The target is an antitoxin VbhA domain-containing protein from Actinomycetes.

Target sequence: MAETLDLDKRWPELFAQLDQAQHRAVMQALAASWHEGVQHTREDVENLTDYVRGAIDKDEYRRRAHAAARRGTA

Starting antibody Fv, numbered sequentially along each chain: VH: EVQLVQSGAEVKKPGESLKISCKGSGYTFTSHRIGWVRQMPGKGLEWMGYIYPGNSLTRYSEKFKVQVTISADKSISTAYLQWSSLKASDTAMYYCARTAIFNGFPSGYDVWGQGTLVTVSS VL: DIVMTQTPLSLSVTPGQPASISCRSSQSVKFQLLPESLHWYLQKPGQSPQLLIYEASKRFSGVPDRFSGSGSGTDFTLKISRVEAEDVGVYYCMQDYQYPYTFGQGTKVEIK

In silico complex, binder last:
């Protein structure tokens, strides 16, 4: 059964501040890793959308990603 | 047309101060970081640091942190690189460059200034 | 600091022949969902650097399709399928993965 990635419908508020190009960029990045079997949490998607819209820089993106990974091993 | 136009060449003596400029036009100046890159005569490119004119946040390569000051005046769309006391070893070409944004991702430098040659002779 | 190592440092090419330049980073410049933090520049004689390839493999606007980039993680390649006289200059790879941003040493490409 083929399914489409629908994270922008699941968490539309995370995409609300993105323009069309940013929205497409986020969904393309998520789809690529989803095809490799990665399941993204809301926090993963929020971190990426915050980076793409310029709310955080790459260093902060990595810091948040590492912190989330530590929580996930609990 | 997006442009970065730098101030003209400088000939200075050791110990003198200097402030060179990089004026942006054709885009929203406060939306892109401006980086500074040094190229010593016959050498490669060295990243010195950047400023984000939107909030004045700066980042420096440790090598340059105490040697130069990076600043901006967003009211005139201009970034600056400044020395309080030049050394002969500061002789180099200095470029400013704008951080690109491709499909929402900051990625590299898409527009470069023409360069400012600084010659410091003892 | 991430060290970017280019090979060769100098390349002499017959016009119309291919050229290939390698860039290796001392650590991965790819993080999760973010694009590759690896970019290629050309500095022609007497000119400012200009962007050729961004995010490892994406051609910047106006760059001829004879230029291509490939690679991921730590190993990257810039290829010129048929070198022309206007392609002479020094090619640099750069990482903007983490501060400080760093460039490779440069590869000088000449026509022989």
């Amino acid at each position: 059964m083929a399914e489409t990635l629908d994270l922008d419908k699941r968490w539309p508020e995370l995409f609300a501040q993105l323009d069309q190009a940013q929205h497409r960029a986020v969904m393309q990045a998520l789809a690529a890793s989803w095809h490799e079997g990665v399941q993204h949490t809301r926090e993963d998607v929020e971190n990426l959308t915050d980076y793409v819209r310029g709310a955080i820089d790459k260093d902060e993106y990595r810091r948040r990603a590492h912190a989330a990974a530590r929580r996930g091993t609990a | 047309e997006v442009q970065l136009v730098q101030s003209g060449a400088e000939v200075k003596k050791p110990g003198e101060s200097l402030k060179i400029s990089c004026k942006g036009s054709g885009y929203t100046f406060t939306s892109h970081r401006i980086g500074w890159v040094r190229q010593m005569p016959g050498k490669g490119l060295e990243w010195m640091g950047y400023i984000y004119p939107g909030n004045s946040l700066t980042r420096y390569s440790e090598k340059f942190k105490v040697q130069v000051t990076i600043s901006a005046d967003k009211s005139i769309s201009t970034a600056y690189l400044q020395w309080s006391s030049l050394k002969a070893s500061d002789t180099a070409m200095y470029y400013c460059a704008r951080t690109a944004i491709f499909n929402g991702f900051p990625s590299g430098y898409d527009v470069w200034g023409q360069g400012t040659l600084v010659t410091v002779s003892s | 600091d991430i060290v970017m190592t280019q090979t060769p440092l100098s390349l002499s090419v017959t016009p119309g022949q291919p050229a290939s330049i390698s860039c290796r980073s001392s650590q991965s410049v790819k993080f999760q969902l973010l694009p590759e933090s690896l970019h290629w520049y050309l500095q022609k004689p007497g000119q400012s650097p200009q962007l050729l390839i961004y995010e490892a493999s994406k051609r910047f606007s106006g760059v001829p399709d004879r230029f291509s980039g490939s690679g991921s993680g730590t190993d990257f390649t810039l290829k010129i399928s048929r070198v022309e006289a206007e392609d002479v200059g020094v090619y640099y790879c750069m990482q903007d993965y983490q501060y400080p941003y760093t460039f490779g040493q440069g590869t000088k490409v000449e026509i022989k």

All structures and binding effects described here are predicted by computation, not measured in a laboratory.

Trial 1 swaps heavy arginine 59 to lysine in CDR-H2 and heavy asparagine 103 to phenylalanine in CDR-H3, and is predicted to be neutral. Lysine keeps the charge but loses the salt bridge to target Asp57, while either residue at 103 only grazes target Ala25. The starting design remains the template, the running best on which each trial builds.

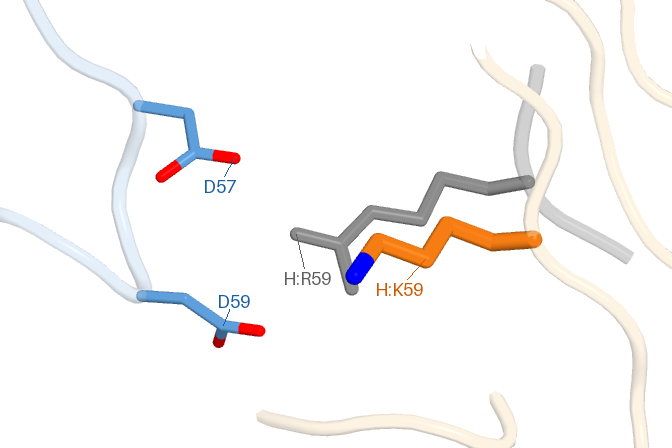
Heavy arginine 59 to lysine beside target Asp57 and Asp59, with the old side chain gray, the new one orange and target residues blue. Only one of the repeated predictions is pictured each time, with dashes for its possible hydrogen bonds; the text follows the consensus of the predictions, so the two can differ.

Trial 2 changes heavy phenylalanine 105 to tyrosine in CDR-H3 and light tyrosine 97 to proline in CDR-L3. The variant is predicted to bind worse. In the template, heavy Phe105 rests against target Leu48, Tyr51 and Val52, and light Tyr97 meets target Arg62 through packing and a backbone hydrogen bond. A hydroxyl may suit that nonpolar patch poorly, and proline may distort the loop, but the model cannot place the variant reliably.

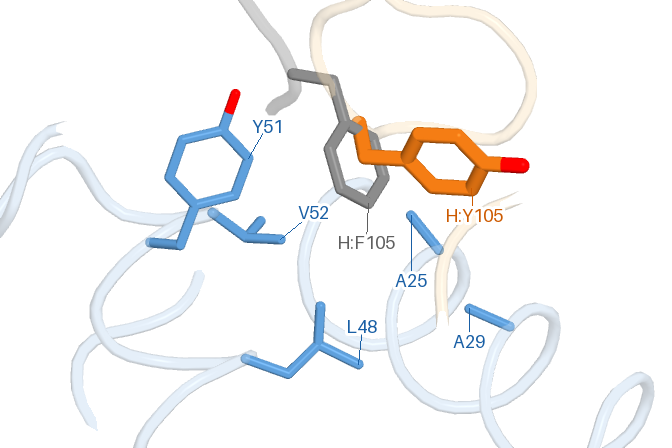
Heavy phenylalanine 105 to tyrosine, with target Leu48, Tyr51 and Val52.

With heavy glycine 104 to threonine in CDR-H3 and light serine 37 to valine in CDR-L1, trial 3 is less likely to bind, by the model. The glycine skims target Gln22 and Val52, and the serine makes a hydrogen bond to target Lys58 that a valine side chain cannot. That loss is a possible cause, though the new pose is uncertain.

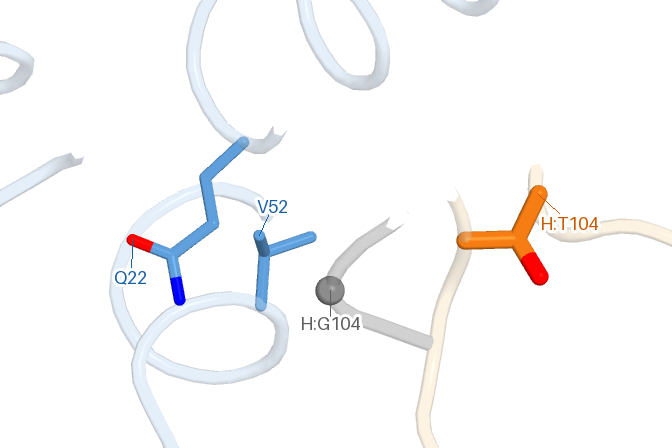
Heavy glycine 104 to threonine, overlaid on the template pose near target Gln22 and Val52.

Trial 4 pairs light leucine 33 to phenylalanine in CDR-L1 with light tyrosine 97 to proline, and is predicted to be deleterious. The leucine lies against target Leu30 and His40, where a rigid ring may fit badly. No dependable pose emerges, and proline could equally be responsible by disturbing the contact with target Arg62.

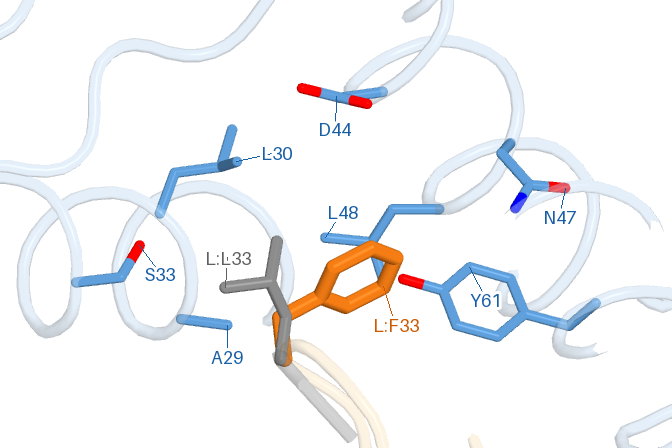
Light leucine 33 to phenylalanine, overlaid on the template pose near target Ala29, Leu30, Ser33 and Leu48.

Trial 5 takes heavy asparagine 103 to methionine and light phenylalanine 31 to arginine in CDR-L1. Predicted binding is worse. The asparagine is peripheral, whereas the phenylalanine lies along a target helix at Tyr61, Arg62, Ala65 and His66. Replacing that ring with a positive charge near target Arg62 may be costly, but the variant's contacts are unresolved.

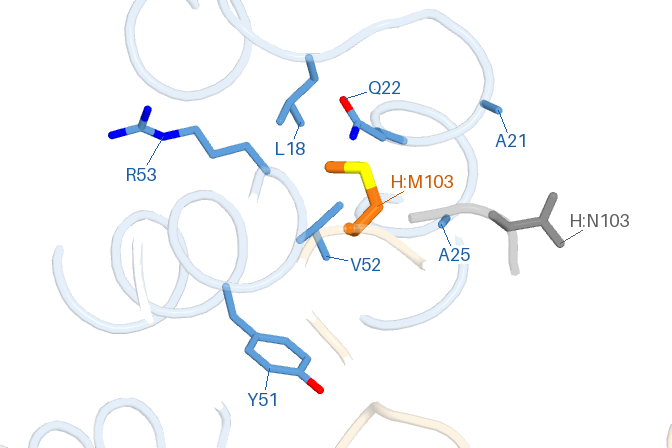
Heavy asparagine 103 to methionine, overlaid on the template pose near target Ala21, Gln22 and Ala25.

Trial 6 makes a single swap, light leucine 33 to isoleucine, and the modelled interface improves greatly. Contacts shift from target Leu30 and His40 to the helical residues Ala29, Leu30, Ser33 and Leu48. Both side chains are nonpolar and equal in size, so the gain probably comes from shape: isoleucine branches nearer the backbone and seems to nest better here. This variant becomes the template.

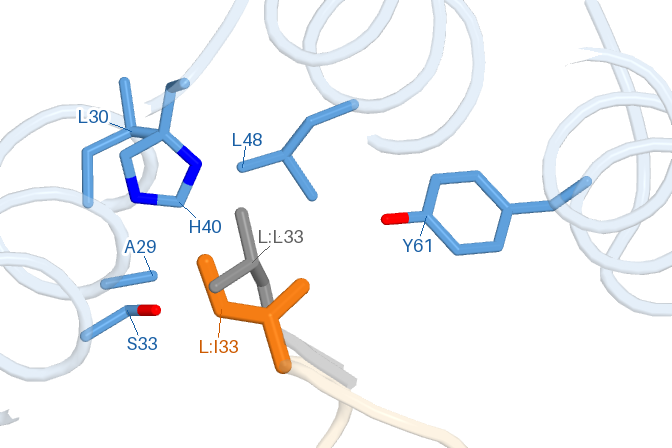
Light leucine 33 to isoleucine among target Ala29, Leu30, Ser33, His40 and Leu48.

Trial 7, heavy phenylalanine 105 to methionine with light isoleucine 33 to phenylalanine, is predicted to bind far worse. Methionine touches target Ala25 and Val52 but gives up Leu48 and Tyr51. Light Phe33 keeps target Ala29 and Leu48 but loses Leu30 and Ser33, and light Leu34 leaves target Lys58. A new hydrogen bond from heavy Tyr52 to the backbone of target Arg53 apparently cannot offset the poorer packing.

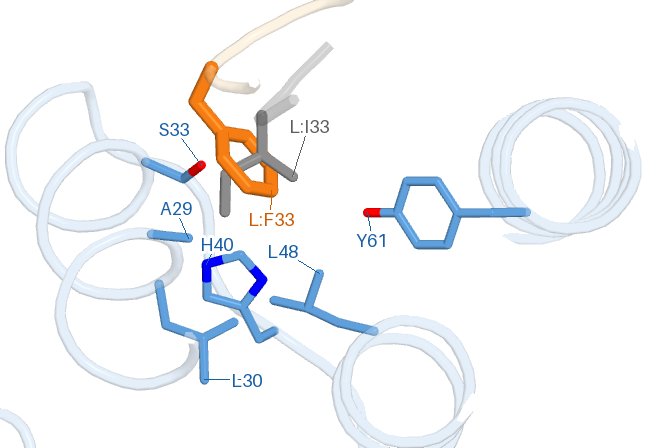
Light isoleucine 33 to phenylalanine, with target Ala29, Leu30, Ser33 and Leu48.

In trial 8, heavy phenylalanine 105 to valine and light isoleucine 33 to methionine make the design much less likely to bind, by the model. Valine may be too short to span target Leu48, Tyr51 and Val52, and flexible methionine may fit less snugly by target Leu30. Without a trustworthy pose, both explanations are conjecture.

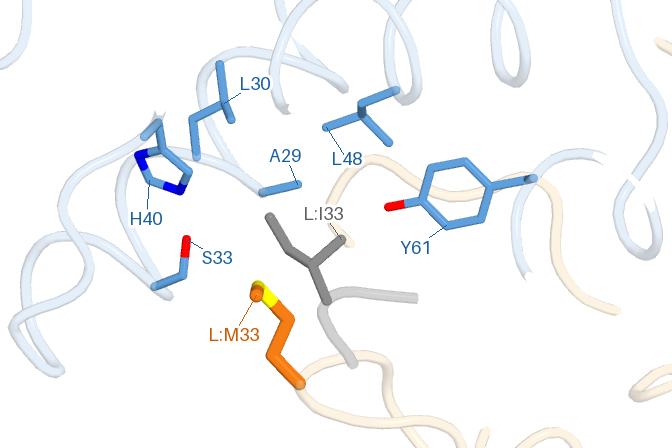
Light isoleucine 33 to methionine, with target Ala29, Leu30, Ser33 and Leu48.

Trial 9 swaps heavy arginine 33 to tyrosine in CDR-H1 and light tyrosine 97 to leucine. Together they are predicted to be beneficial. Where the arginine only brushes target Ile56 and Asp57, heavy Tyr33 settles against Asp57, as does heavy Leu57. Light Leu97 stays against target Arg62 without the backbone hydrogen bond, and light Gln98 gains packing and a hydrogen bond there. Light Tyr99 loses its hydrogen bond to target Asp57. The credit cannot be divided, and both swaps enter the template.

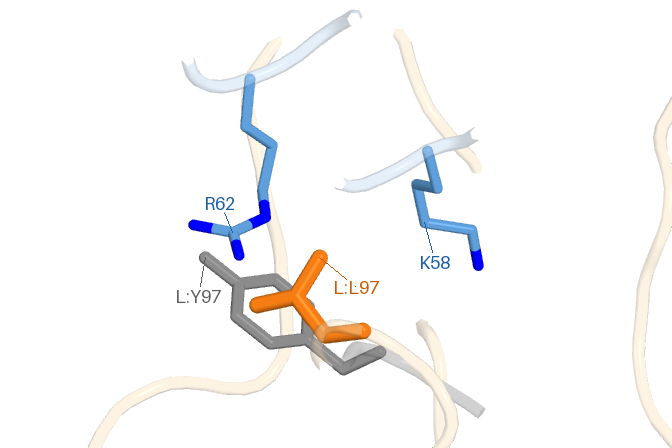
Light tyrosine 97 to leucine beside target Lys58 and Arg62.

Trial 10 changes heavy tyrosine 33 to asparagine and light tyrosine 99 to threonine in CDR-L3, and is predicted to bind better. Heavy Asn33 gives up target Asp57 and finds no stable partner. Light Thr99 retains the packing and backbone hydrogen bond with target Asp59 and adds a side-chain hydrogen bond. A short hydroxyl-bearing residue plausibly suits that carboxylate, although neither swap is tested alone. Both are carried forward.

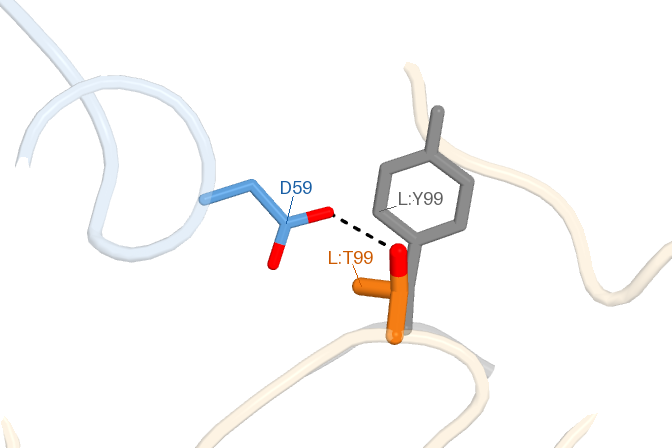
Light tyrosine 99 to threonine beside target Asp59.

Trial 11 combines light leucine 34 to tryptophan in CDR-L1 with light leucine 97 to aspartate. The modelled interface deteriorates sharply. Light Leu34 fits among target Tyr51, Lys58 and Tyr61, whereas tryptophan keeps only Tyr51, and heavy Phe105 loses target Ala29 and Leu48. Light Asp97 forms a salt bridge with target Arg62, while heavy Tyr50 moves its hydrogen bond from target Asp57 to Asp59. The bulky ring may be shifting the binder out of its seat.

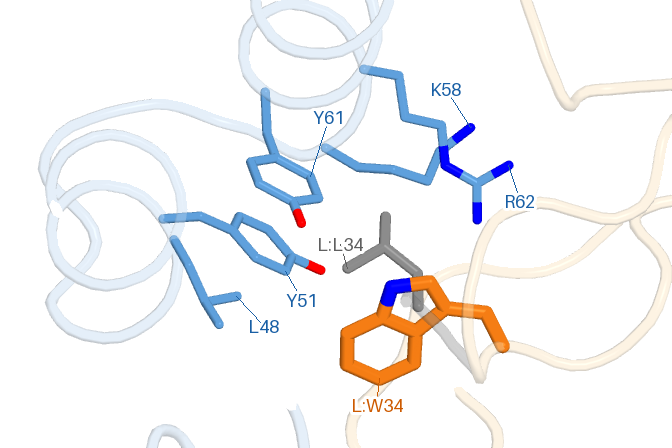
Light leucine 34 to tryptophan among target Tyr51, Lys58 and Tyr61.

Light glutamine 98 to glutamate and light threonine 99 to arginine, both in CDR-L3, make up trial 12, which is predicted to be strongly deleterious. Glutamate trades packing and a hydrogen bond with target Arg62 for a salt bridge. Arginine bridges to target Asp57 and Asp59 in place of threonine's hydrogen bonds, and heavy Leu57 loses target Asp57. Complementary charges seem a poor substitute here for closely fitted neutral groups.

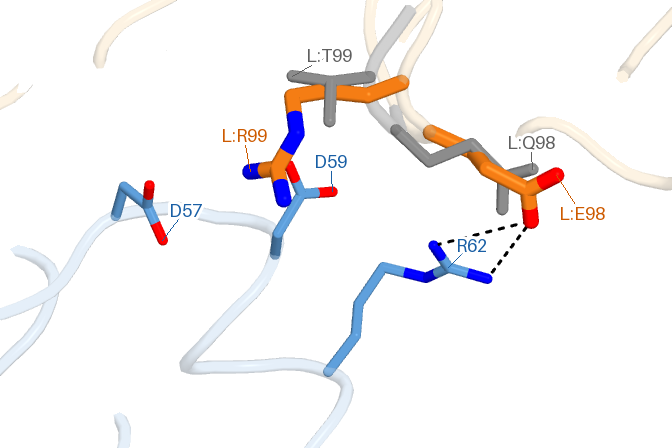
Light threonine 99 to arginine and glutamine 98 to glutamate, with target Asp57, Asp59 and Arg62.

Trial 13 swaps light glutamine 32 to glutamate in CDR-L1 and light threonine 99 to tyrosine. By the model, it is far less likely to bind. Either residue at 32 only skirts target Tyr61 and Ala65. Tyrosine gains packing and a hydrogen bond at target Asp57 but loses the hydrogen bonds to Asp59. This fits a preference for threonine, though the added charge at 32 may also matter.

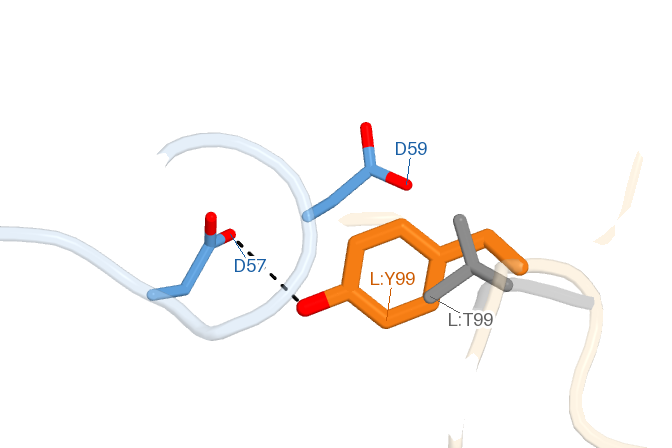
Light threonine 99 to tyrosine beside target Asp57 and Asp59.

Trial 14 takes heavy proline 106 to lysine in CDR-H3 and light phenylalanine 31 to valine, and predicted binding is much worse. Lysine exchanges proline's contact with target Tyr51 for a backbone hydrogen bond to Lys58. Valine reaches target Tyr61 and Arg62 but not Ala65 or His66, and light Ile33 slips from target Leu30 and Ser33 toward His40. Lost packing across both chains is a likely cause.

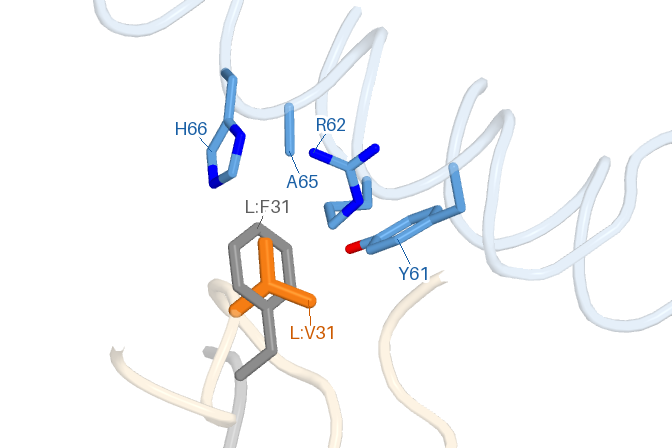
Light phenylalanine 31 to valine, with target Tyr61, Arg62, Ala65 and His66.

In trial 15, heavy glycine 104 to serine accompanies light serine 37 to arginine, and the modelled interface deteriorates greatly. Heavy Ser104 gains contact with target Gln22 and a hydrogen bond to the backbone of Ala21, and heavy Asn103 bonds to target Gln28. Light Arg37, however, replaces a hydrogen bond to target Lys58 with a nearby like charge, whose repulsion may outweigh those additions.

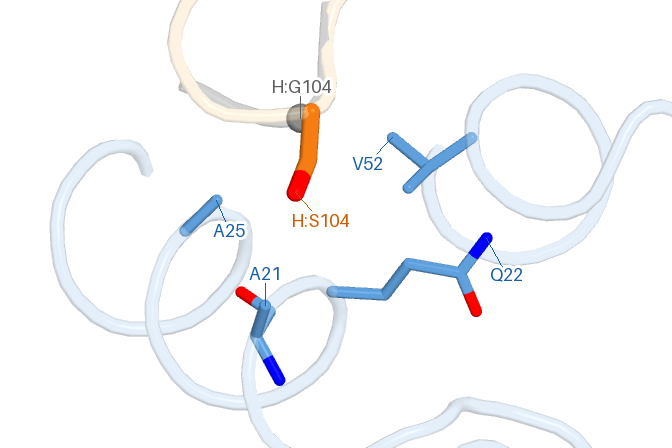
Heavy glycine 104 to serine near target Ala21, Gln22, Ala25 and Val52.

The best design is the template from trial 10, predicted to bind far better than the start. It carries heavy arginine 33 to asparagine, light leucine 33 to isoleucine, light tyrosine 97 to leucine and light tyrosine 99 to threonine.

Final sequence: VH: EVQLVQSGAEVKKPGESLKISCKGSGYTFTSHNIGWVRQMPGKGLEWMGYIYPGNSLTRYSEKFKVQVTISADKSISTAYLQWSSLKASDTAMYYCARTAIFNGFPSGYDVWGQGTLVTVSS VL: DIVMTQTPLSLSVTPGQPASISCRSSQSVKFQILPESLHWYLQKPGQSPQLLIYEASKRFSGVPDRFSGSGSGTDFTLKISRVEAEDVGVYYCMQDLQTPYTFGQGTKVEIK

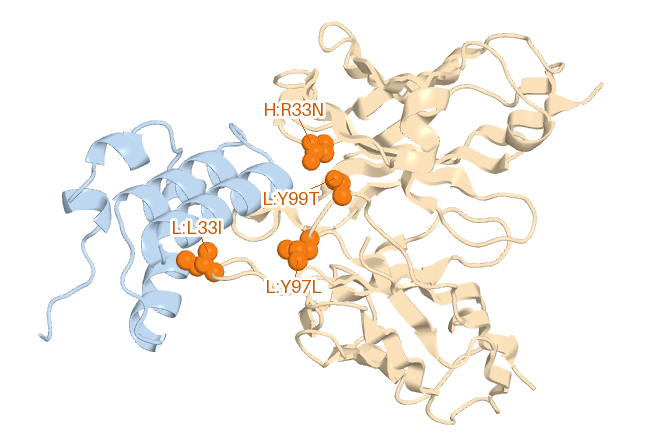
The final complex, with the target pale blue, the binder pale orange and side chains that differ from the start as orange spheres.

Against this target's helices, the predictions favor closely fitted nonpolar side chains. The clearest case is light Ile33 against target Ala29, Leu30, Ser33 and Leu48. Around it, the rings of heavy Phe105 and light Phe31 span broad patches, while the smaller heavy Pro106 and light Leu34 meet target Tyr51.

Along the target's charged stretch, the favored design pairs heavy Tyr50, Leu57 and Arg59 with target Asp57, light Ser37 and Asp96 with target Lys58, light Thr99 with target Asp59, and light Leu97 and Gln98 with target Arg62. Heavy position 33 needs no steady contact.

The predictions disfavor aromatic bulk at light 33 or 34, replacing either phenylalanine, proline at light 97, positive charge beside target Lys58, and salt bridges gained at the expense of packing and hydrogen bonds. These cautions all come from paired swaps, so each is less certain than the preference for isoleucine over leucine at light 33.